# Walking a Three-Helix Minibinder Across the Csm2 Surface

## The target and the starting design

The target was Csm2, a CRISPR system Cms protein from Chloroflexota; the sequence used here may be one domain of it. Csm2 proteins are small subunits of the type III CRISPR complexes that recognize RNA.

Target sequence: MKMANAQPFDLQQIDRIIREGHPETLVEVSRELGERLARGGLTTHQLRNLYGEIRRIMMEVEQAEAEASGGSSKLSPRVWWRILLLKPRMAYQASRIQRRDNPMLLLKEVLERAIDQIQEDSKRFHRFVDFVEAILAYHRYYQEGRQG

The binder was a minibinder of 78 residues, built from three helices joined by short loops.

Starting binder sequence: MSEEEIEELEEELAEEIAEFLREIAPEDFRKGLELFREHLEEMKEKYPNEEFNEFLEELFERLEEELEEEEEEEEEEE

A model of the two together, with the target as the first chain:
């Protein structure tokens, strides 16, 4: 029996967020995901570990953008490889949770799709970071504001 | 990227990932390392790029070296 018979997110919504930059979809998905992660018991500490790595990568992207004059530019192999390595980090973190309603698995599947849509594009990586930050904000909101 | 730049990235990431593995599961670090290897192998299949695949292999070797260094230090402290 699996408590997480809740539906996975519609992957096309993730594509709208990252590939298309659709702001209403970003808010809608991040709010729902943040709520489900909070109700599933994903801790703020677990989210901060993942976000810390994302912030390190974002700092490299921002430094590269400051040195380049181009607008939307291709991410360097160094940056892109670090982004790809987020996937095994999430998989490992999820494997540590031996529960049938594993919220880290839900997060992992959403963010892996989001990473696939970055396709080495710095603008899309910025949207990915915005998405993660929105998820964290809603997770905190629902964890602190829910009854229970 | 030059070979030296790749080696610097490998060392930096190996240190960061080793720290991450210790933080998530300090008591199961070696099992975590084996699981991490499995996911790196999946990435080699998904992203068939020779330079990237070599990078992943060297990265994992450095992770293993870091683990062996910790074990050797513990044995010397007996």
């Amino acid at each position: 029996m699996k408590m997480a018979n809740a539906q996975p997110f519609d992957l096309q919504q993730i594509d709208r967020i990252i590939r298309e930059g659709h702001p209403e979809t970003l808010v809608e998905v991040s709010r729902e995901l943040g709520e489900r992660l909070a109700r599933g018991g994903l801790t703020t500490h677990q989210l901060r570990n993942l976000y810390g790595e994302i912030r390190r990568i974002m700092m490299e992207v921002e430094q590269a953008e400051a040195e380049a004059s181009g607008g939307s530019s291709k991410l360097s192999p160094r940056v892109w490889w670090r982004i790809l390595l987020l996937k095994p980090r999430m998989a490992y973190q999820a494997s540590r949770i031996q529960r049938r309603d594993n919220p880290m698995l839900l997060l992992k599947e959403v963010l892996e799709r989001a990473i696939d849509q970055i396709q080495e594009d710095s603008k899309r990586f910025h949207r990915f970071v915005d998405f993660v930050e929105a998820i964290l904000a809603y997770h905190r909101y629902y964890q602190e504001g829910r009854q229970g | 990227m030059s070979e030296e730049e790749i080696e610097e990235l490998e060392e930096e990431l190996a240190e960061e990932i080793a720290e991450f593995l210790r933080e998530i599961a300090p008591e199961d670090f070696r099992k975590g390392l084996e699981l991490f290897r499995e996911h790196l192998e999946e990435m080699k299949e998904k992203y068939p790029n020779e330079e990237f695949n070599e990078f992943l292999e060297e990265l994992f070797e450095r992770l293993e070296e870091e683990l062996e260094e910790e074990e050797e230090e513990e044995e010397e402290e007996e």

Everything below is computed, not measured: the structures are predicted, and the labels for better or worse binding derive from scores of those predicted interfaces.

The starting design lay across helices of the target whose surface mixes two characters. One is greasy and aromatic, with Trp81, Leu84, Leu85, Pro88 and Tyr92. The other is strongly positive, with Arg78, Arg82, Lys87, Arg89 and Arg96. The binder answered both. Its first helix placed Leu9, Phe20, Leu21 and Ile24 against the target, with Glu12 and Glu16 forming salt bridges to the target's Arg78 and Arg82. In the loop that follows, Glu27 and Asp28 met the target's Arg96. The second helix set Phe36, His39 and Met43 around the target's Pro88. Tyr47, in the next loop, packed on the target's Leu84 and hydrogen-bonded to its Lys87 and Asp116. The third helix brought Phe52, Phe55 and Leu59 to the target's Trp81, Leu84 and Leu85.

Each change below was tried on the parent sequence, meaning the best design so far.

## Leu35Val

Leu35Val, on the second helix, was predicted to preserve affinity for the target compared with the parent sequence. Leu35 had packed on the target's Tyr92; the shorter Val35 packed on the target's Ser95 instead. Both side chains are greasy, so one modest contact may simply have replaced another. The parent sequence stayed as it was, with leucine at 35.

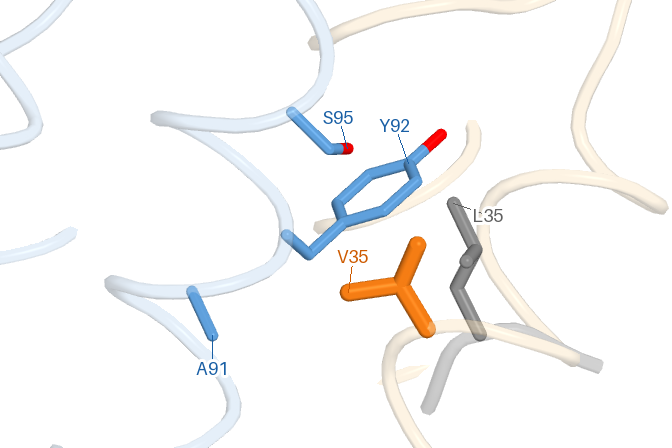
Close-up of Leu35Val, with the old side chain in gray, the new one in orange and the target's Ala91, Tyr92 and Ser95 in blue. These views use one predicted model apiece and draw its polar contacts as dashes; only those that persist from model to model count as bonds in the text.

## Leu13Gln

The modelled grip of the Leu13Gln design on the target tightened, a plain gain over the parent sequence. Residue 13 sits on the first helix. Leu13 had made only glancing contact with the target's Arg82 and Leu85, whereas Gln13 packed against Leu85. Elsewhere, the binder's Leu9 gained packing on the target's Trp81, while Glu16 lost its salt bridge with Arg82. A longer, polar side chain probably suits this position, which lies between greasy and charged target residues, though the shifts nearby may have contributed. Gln13 was carried forward into the parent sequence.

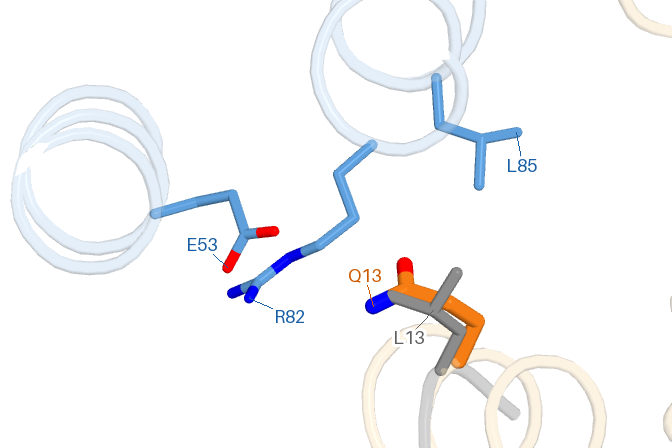
Close-up of Leu13Gln beside the target's Glu53, Arg82 and Leu85.

## Asp28Lys

Predicted verdict on the Asp28Lys design: a badly impaired binder, far behind the parent sequence. Residue 28 lies in the loop after the first helix, close to the target's Arg96. In the parent's model Asp28 touched that arginine only lightly, but its negative charge was at least compatible with it. Lys28 had no steady target contact, and the neighboring Glu27 lost its salt bridge with Arg96. Phe20 gained packing on the target's Gln93, which evidently did not compensate. The likely reason is charge: lysine and arginine repel each other. Asp28 was kept.

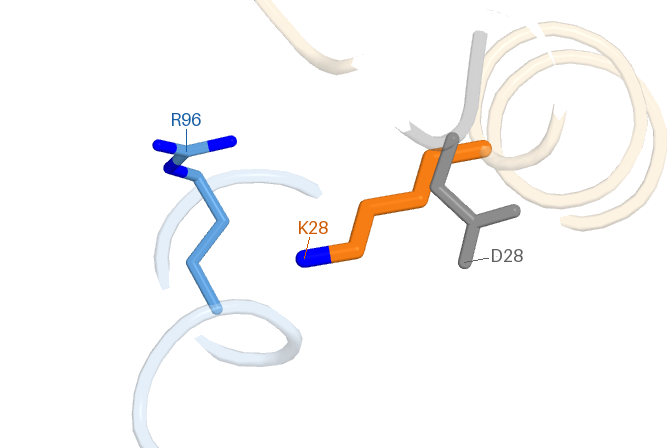
Close-up of Asp28Lys beside the target's Arg96.

## Leu21Trp

Leu21Trp was predicted to reduce affinity for the target, a plain loss against the parent sequence. Residue 21, on the first helix, packed on the target's Tyr92 both before and after the change. The differences lay around it. Glu27 lost its salt bridge with the target's Arg96, His39 no longer packed on Ala91, and Leu40 no longer packed on Pro88, although Phe20 did pick up Gln93. One inference is that the large indole took more room than this spot offers and disturbed neighboring contacts. Leucine stayed at 21.

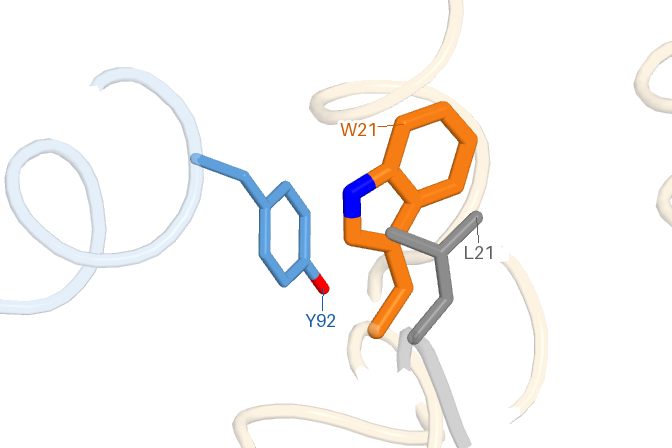
Close-up of Leu21Trp beside the target's Tyr92.

## Tyr47Phe

The predicted grip of the Tyr47Phe design on the target loosened severely relative to the parent sequence. Tyr47 occupies the loop between the second and third helices, where it packed on the target's Leu84 and hydrogen-bonded to Lys87 and Asp116. Phe47 kept the packing and lost both hydrogen bonds. Because the two side chains differ only by a hydroxyl group, the missing polar contacts are the natural explanation. The parent sequence kept its tyrosine.

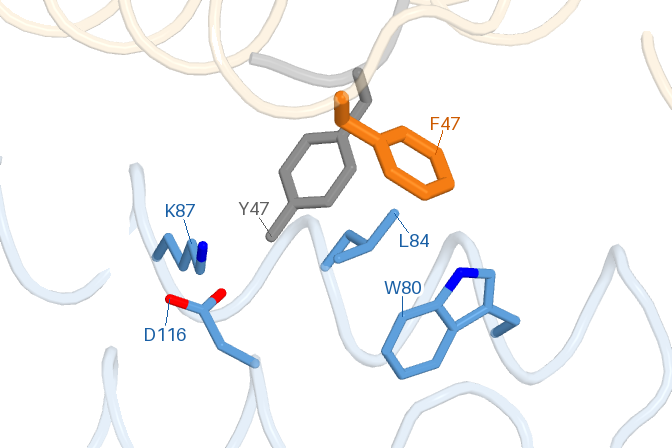
Close-up of Tyr47Phe beside the target's Trp80, Leu84, Lys87 and Asp116.

## Leu59Met

The computed verdict on the Leu59Met design was an equivalent binder, about level with the parent sequence. Residue 59 is on the third helix, where leucine packed on the target's Leu85. Met59 did the same. The model also showed a new salt bridge between Glu23 and Arg48, both in the binder, with no visible benefit to predicted binding. Leucine and methionine are both greasy and similar in size, which fits the lack of change. Leu59 was retained.

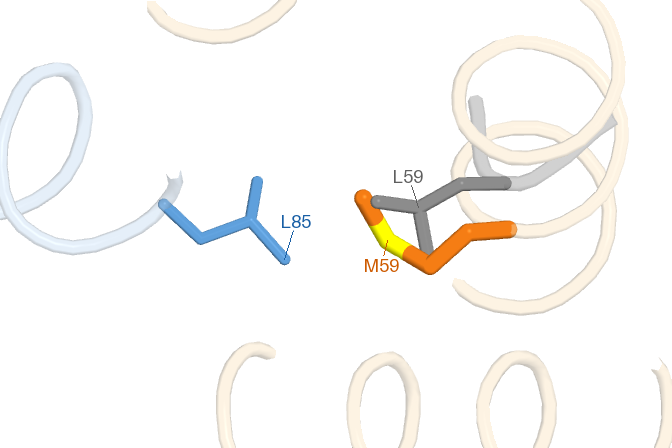
Close-up of Leu59Met beside the target's Leu85.

## Tyr47His

Tyr47His, a second change at the loop tyrosine, was expected to reduce affinity for the target compared with the parent sequence. The loss was plain, but smaller than the one predicted for phenylalanine. His47 still packed on the target's Leu84 and kept a hydrogen bond to Lys87, but the one to Asp116 was gone. Glu27 also lost its salt bridge with Arg96, while Phe20 gained packing on Gln93. Together, the two variants suggest that polar contact matters here, and that histidine replaces only part of what tyrosine offers. Tyr47 remained in place.

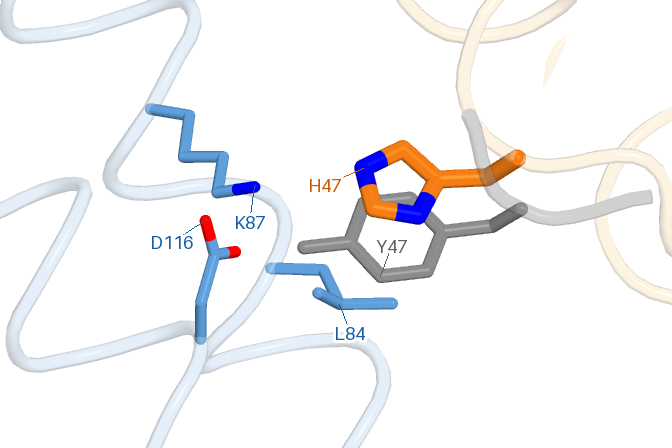
Close-up of Tyr47His beside the target's Leu84, Lys87 and Asp116.

## Leu21Met

In the predictions, the grip of the Leu21Met design on the target tightened, a plain improvement on the parent sequence. Met21 packed on the target's Tyr92, as leucine had, and the binder's backbone at this residue now hydrogen-bonded to Tyr92 as well. Nearby, Glu23 gained a hydrogen bond to the target's Asn49, and the backbone of Asp28 gained one to Arg96. There were losses too: Glu27 gave up its salt bridge with Arg96, and Met43 its packing on Lys87. Methionine is slender and flexible where tryptophan is broad and rigid, which may be why it fitted here without the same cost. Met21 joined Gln13 in the parent sequence.

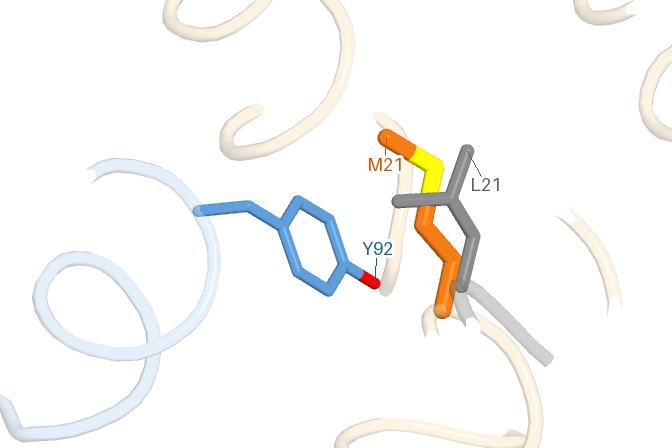
Close-up of Leu21Met beside the target's Tyr92.

## Phe52Asn

Predicted verdict on the Phe52Asn design: a severely impaired binder next to the parent sequence. Phe52, on the third helix, had packed on the target's Trp81 and Leu84. With asparagine there, the modelling no longer settled on a trustworthy placement of the binder, so no new contacts can be read. The probable reason is that a small polar side chain cannot replace an aromatic ring against two greasy residues. Phe52 was kept.

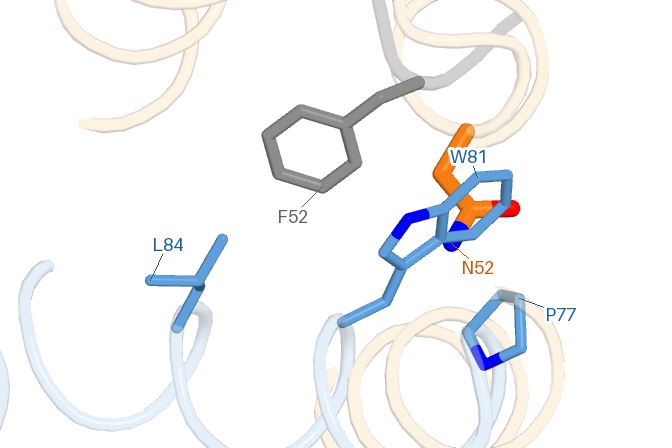
Close-up of Phe52Asn, with the variant laid onto the earlier design's pose, beside the target's Pro77, Trp81 and Leu84.

## Ile17His

Ile17His was predicted to reduce affinity for the target, plainly so, relative to the parent sequence. Residue 17 is on the first helix, where isoleucine had just grazed the target's Arg89. His17 packed on the target's Leu85, which on paper is more contact, not less. The listed contacts therefore do not explain the loss, and the cause is best left open. Isoleucine stayed at 17.

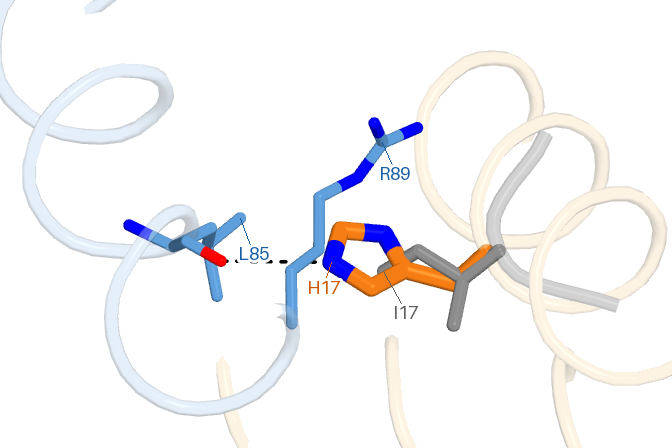
Close-up of Ile17His beside the target's Leu85 and Arg89.

## Phe52His

The modelled grip of the Phe52His design loosened drastically compared with the parent sequence. This change returned to the third-helix phenylalanine that packed on the target's Trp81 and Leu84. As with asparagine, the prediction gave no dependable pose. Histidine does have an aromatic ring, but a smaller and more polar one, so the shared result suggests that this site needs a greasy side chain, not merely a ring. Phe52 again remained.

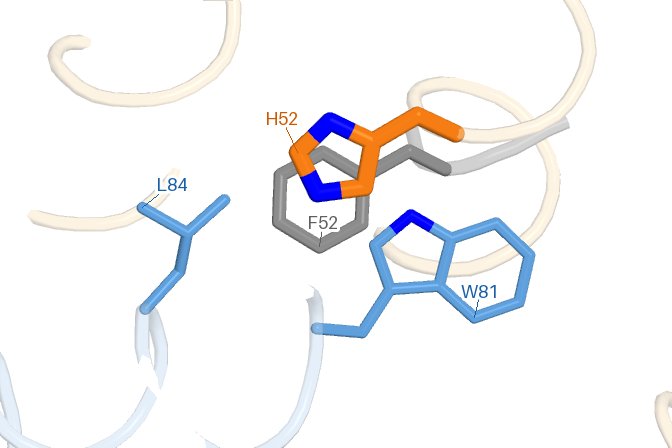
Close-up of Phe52His beside the target's Trp81 and Leu84.

## Leu59Phe

The computed verdict on the Leu59Phe design was a strongly impaired binder, far below the parent sequence. Leu59 had packed on the target's Leu85; Phe59 packed on both Leu85 and Pro88. Yet the binder as a whole sat differently on the target, so this extra contact belonged to another arrangement. Since methionine had been tolerated here, the added bulk of the ring is a reasonable suspect. Leu59 was kept.

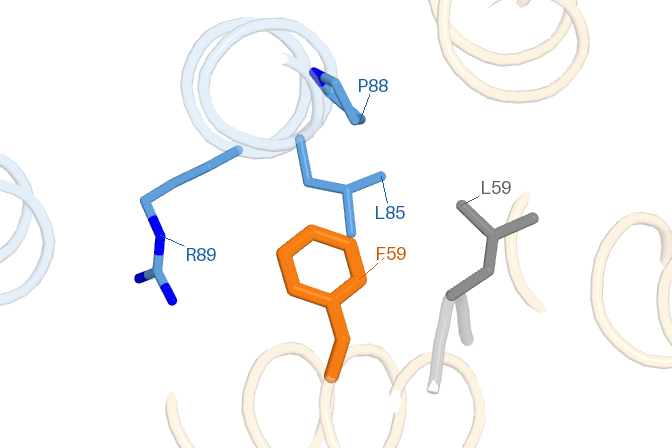
Close-up of Leu59Phe, with the old binder laid onto the new pose, beside the target's Leu85, Pro88 and Arg89.

## Leu35Phe

Leu35Phe was predicted to preserve affinity for the target, about matching the parent sequence. In the current parent's model, Leu35 on the second helix packed on the target's Ala91. Phe35 packed on Ser95 instead. The larger ring brought neither a clear gain nor a clear cost, which suggests some tolerance for size at this position. The parent sequence still carried leucine.

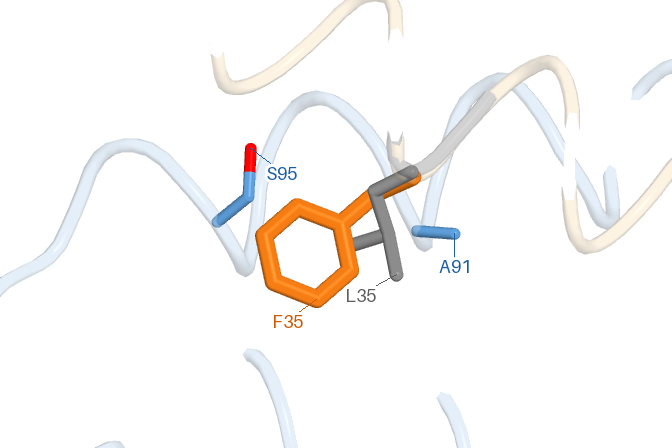
Close-up of Leu35Phe beside the target's Ala91 and Ser95.

## His39Gly

The predicted grip of the His39Gly design neither tightened nor loosened appreciably against the parent sequence. His39, on the second helix, had packed on the target's Pro88 and Ala91. Gly39, with no side chain, made only slight contact with Pro88, while the binder's Phe36 gained packing on the target's Arg89. The histidine's contacts thus seem to contribute little, or the gain at Phe36 offset their loss. His39 was retained.

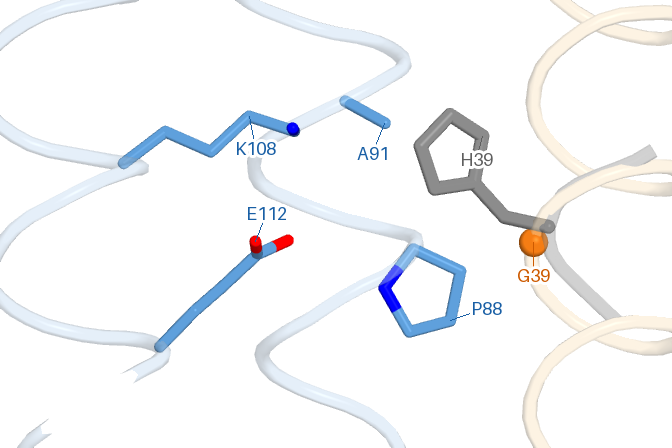
Close-up of His39Gly beside the target's Pro88, Ala91, Lys108 and Glu112.

## Leu35Val, with Gln13 and Met21 in place

Predicted verdict on the Leu35Val design, tried this time on the updated parent sequence: an improved binder, by a plain margin. Leu35 had packed on the target's Ala91 alone; Val35 packed on both Ala91 and Ser95. The same change had made no real difference in the starting design, so its effect appears to depend on the surrounding sequence. A compact greasy side chain may suit the small alanine and serine here, but why it helped only in this setting is not clear from the contacts. Val35 was carried forward.

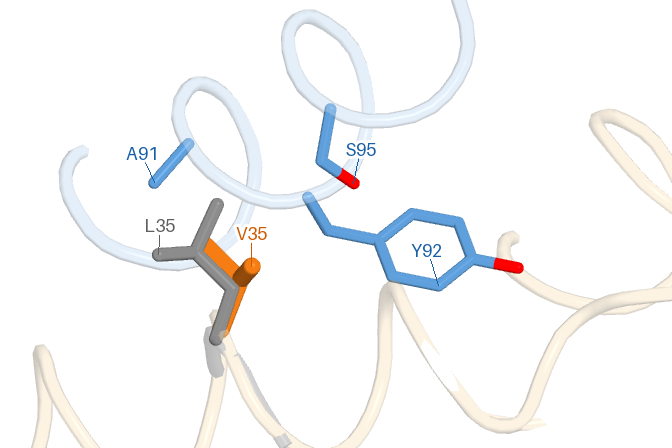
Close-up of Leu35Val in the updated parent sequence, beside the target's Ala91, Tyr92 and Ser95.

## Asp28Gln

Asp28Gln was expected to reduce affinity for the target, a plain loss from the parent sequence. In this parent's model, Asp28 formed a salt bridge with the target's Arg96, and its backbone hydrogen-bonded to the same residue. Gln28 kept only a hydrogen bond to Arg96, and Phe29 lost its packing on Tyr92. Glutamine is polar but uncharged, so the loss of charge attraction probably mattered. Its predicted penalty was milder than that of lysine, which carries the opposing charge. Asp28 stayed.

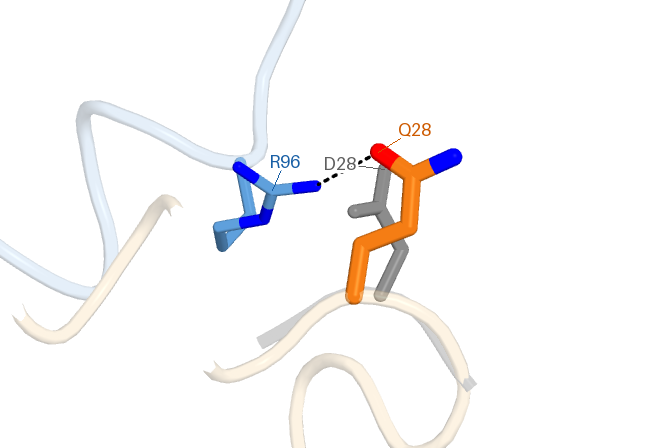
Close-up of Asp28Gln beside the target's Arg96.

## The final design

The best design overall was the parent sequence at this point: the starting design with Leu13Gln/Leu21Met/Leu35Val. It was predicted to bind far better than the start, with a confidently modelled interface.

Final binder sequence: MSEEEIEELEEEQAEEIAEFMREIAPEDFRKGLEVFREHLEEMKEKYPNEEFNEFLEELFERLEEELEEEEEEEEEEE

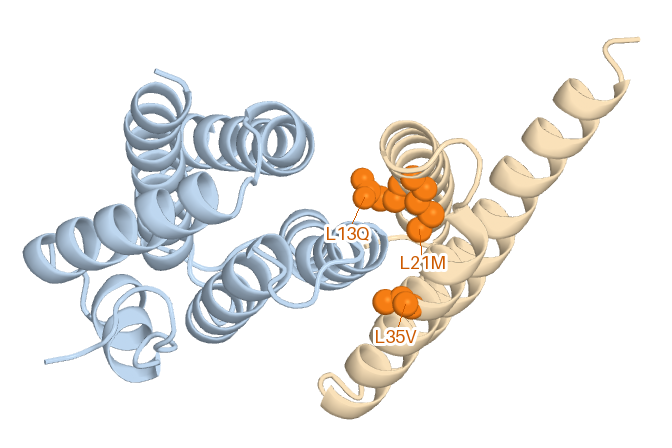
The whole final complex, with the target in pale blue, the binder in pale orange and the changed side chains Gln13, Met21 and Val35 as orange spheres.

## What this target wants from a binder

The predictions favor a binder that meets the greasy patch and the positive patch at the same time.

On the third helix, position 52 calls for a large greasy aromatic against the target's Trp81 and Leu84; both polar replacements were predicted to fail badly. Position 59, facing Leu85, accepts leucine or methionine, but phenylalanine is best avoided.

In the loop before that helix, position 47 favors tyrosine, which combines packing on Leu84 with hydrogen bonds to Lys87 and Asp116. Removing the polar group cost more than partly replacing it.

Near Arg96, position 28 favors aspartate. A neutral side chain looked worse and a positive one much worse, so positive charge should be kept away from this part of the target.

On the first helix, position 21 favors a slim, flexible greasy side chain against Tyr92, with methionine ahead of leucine and tryptophan behind both. Position 13 favors glutamine over leucine, and position 17 favors isoleucine over histidine, though the reason at 17 is unclear.

On the second helix, position 35 tolerates greasy side chains of several sizes. Valine helped only once Gln13 and Met21 were present, so a neutral change may be worth retesting after the sequence around it has moved on. Position 39 appears undemanding, since even glycine held level.

A broader lesson is that more contact did not always mean better predicted binding. Phe59 and His17 both gained packing and still lost ground, so fit, charge and the pose as a whole deserve as much attention as any single new contact.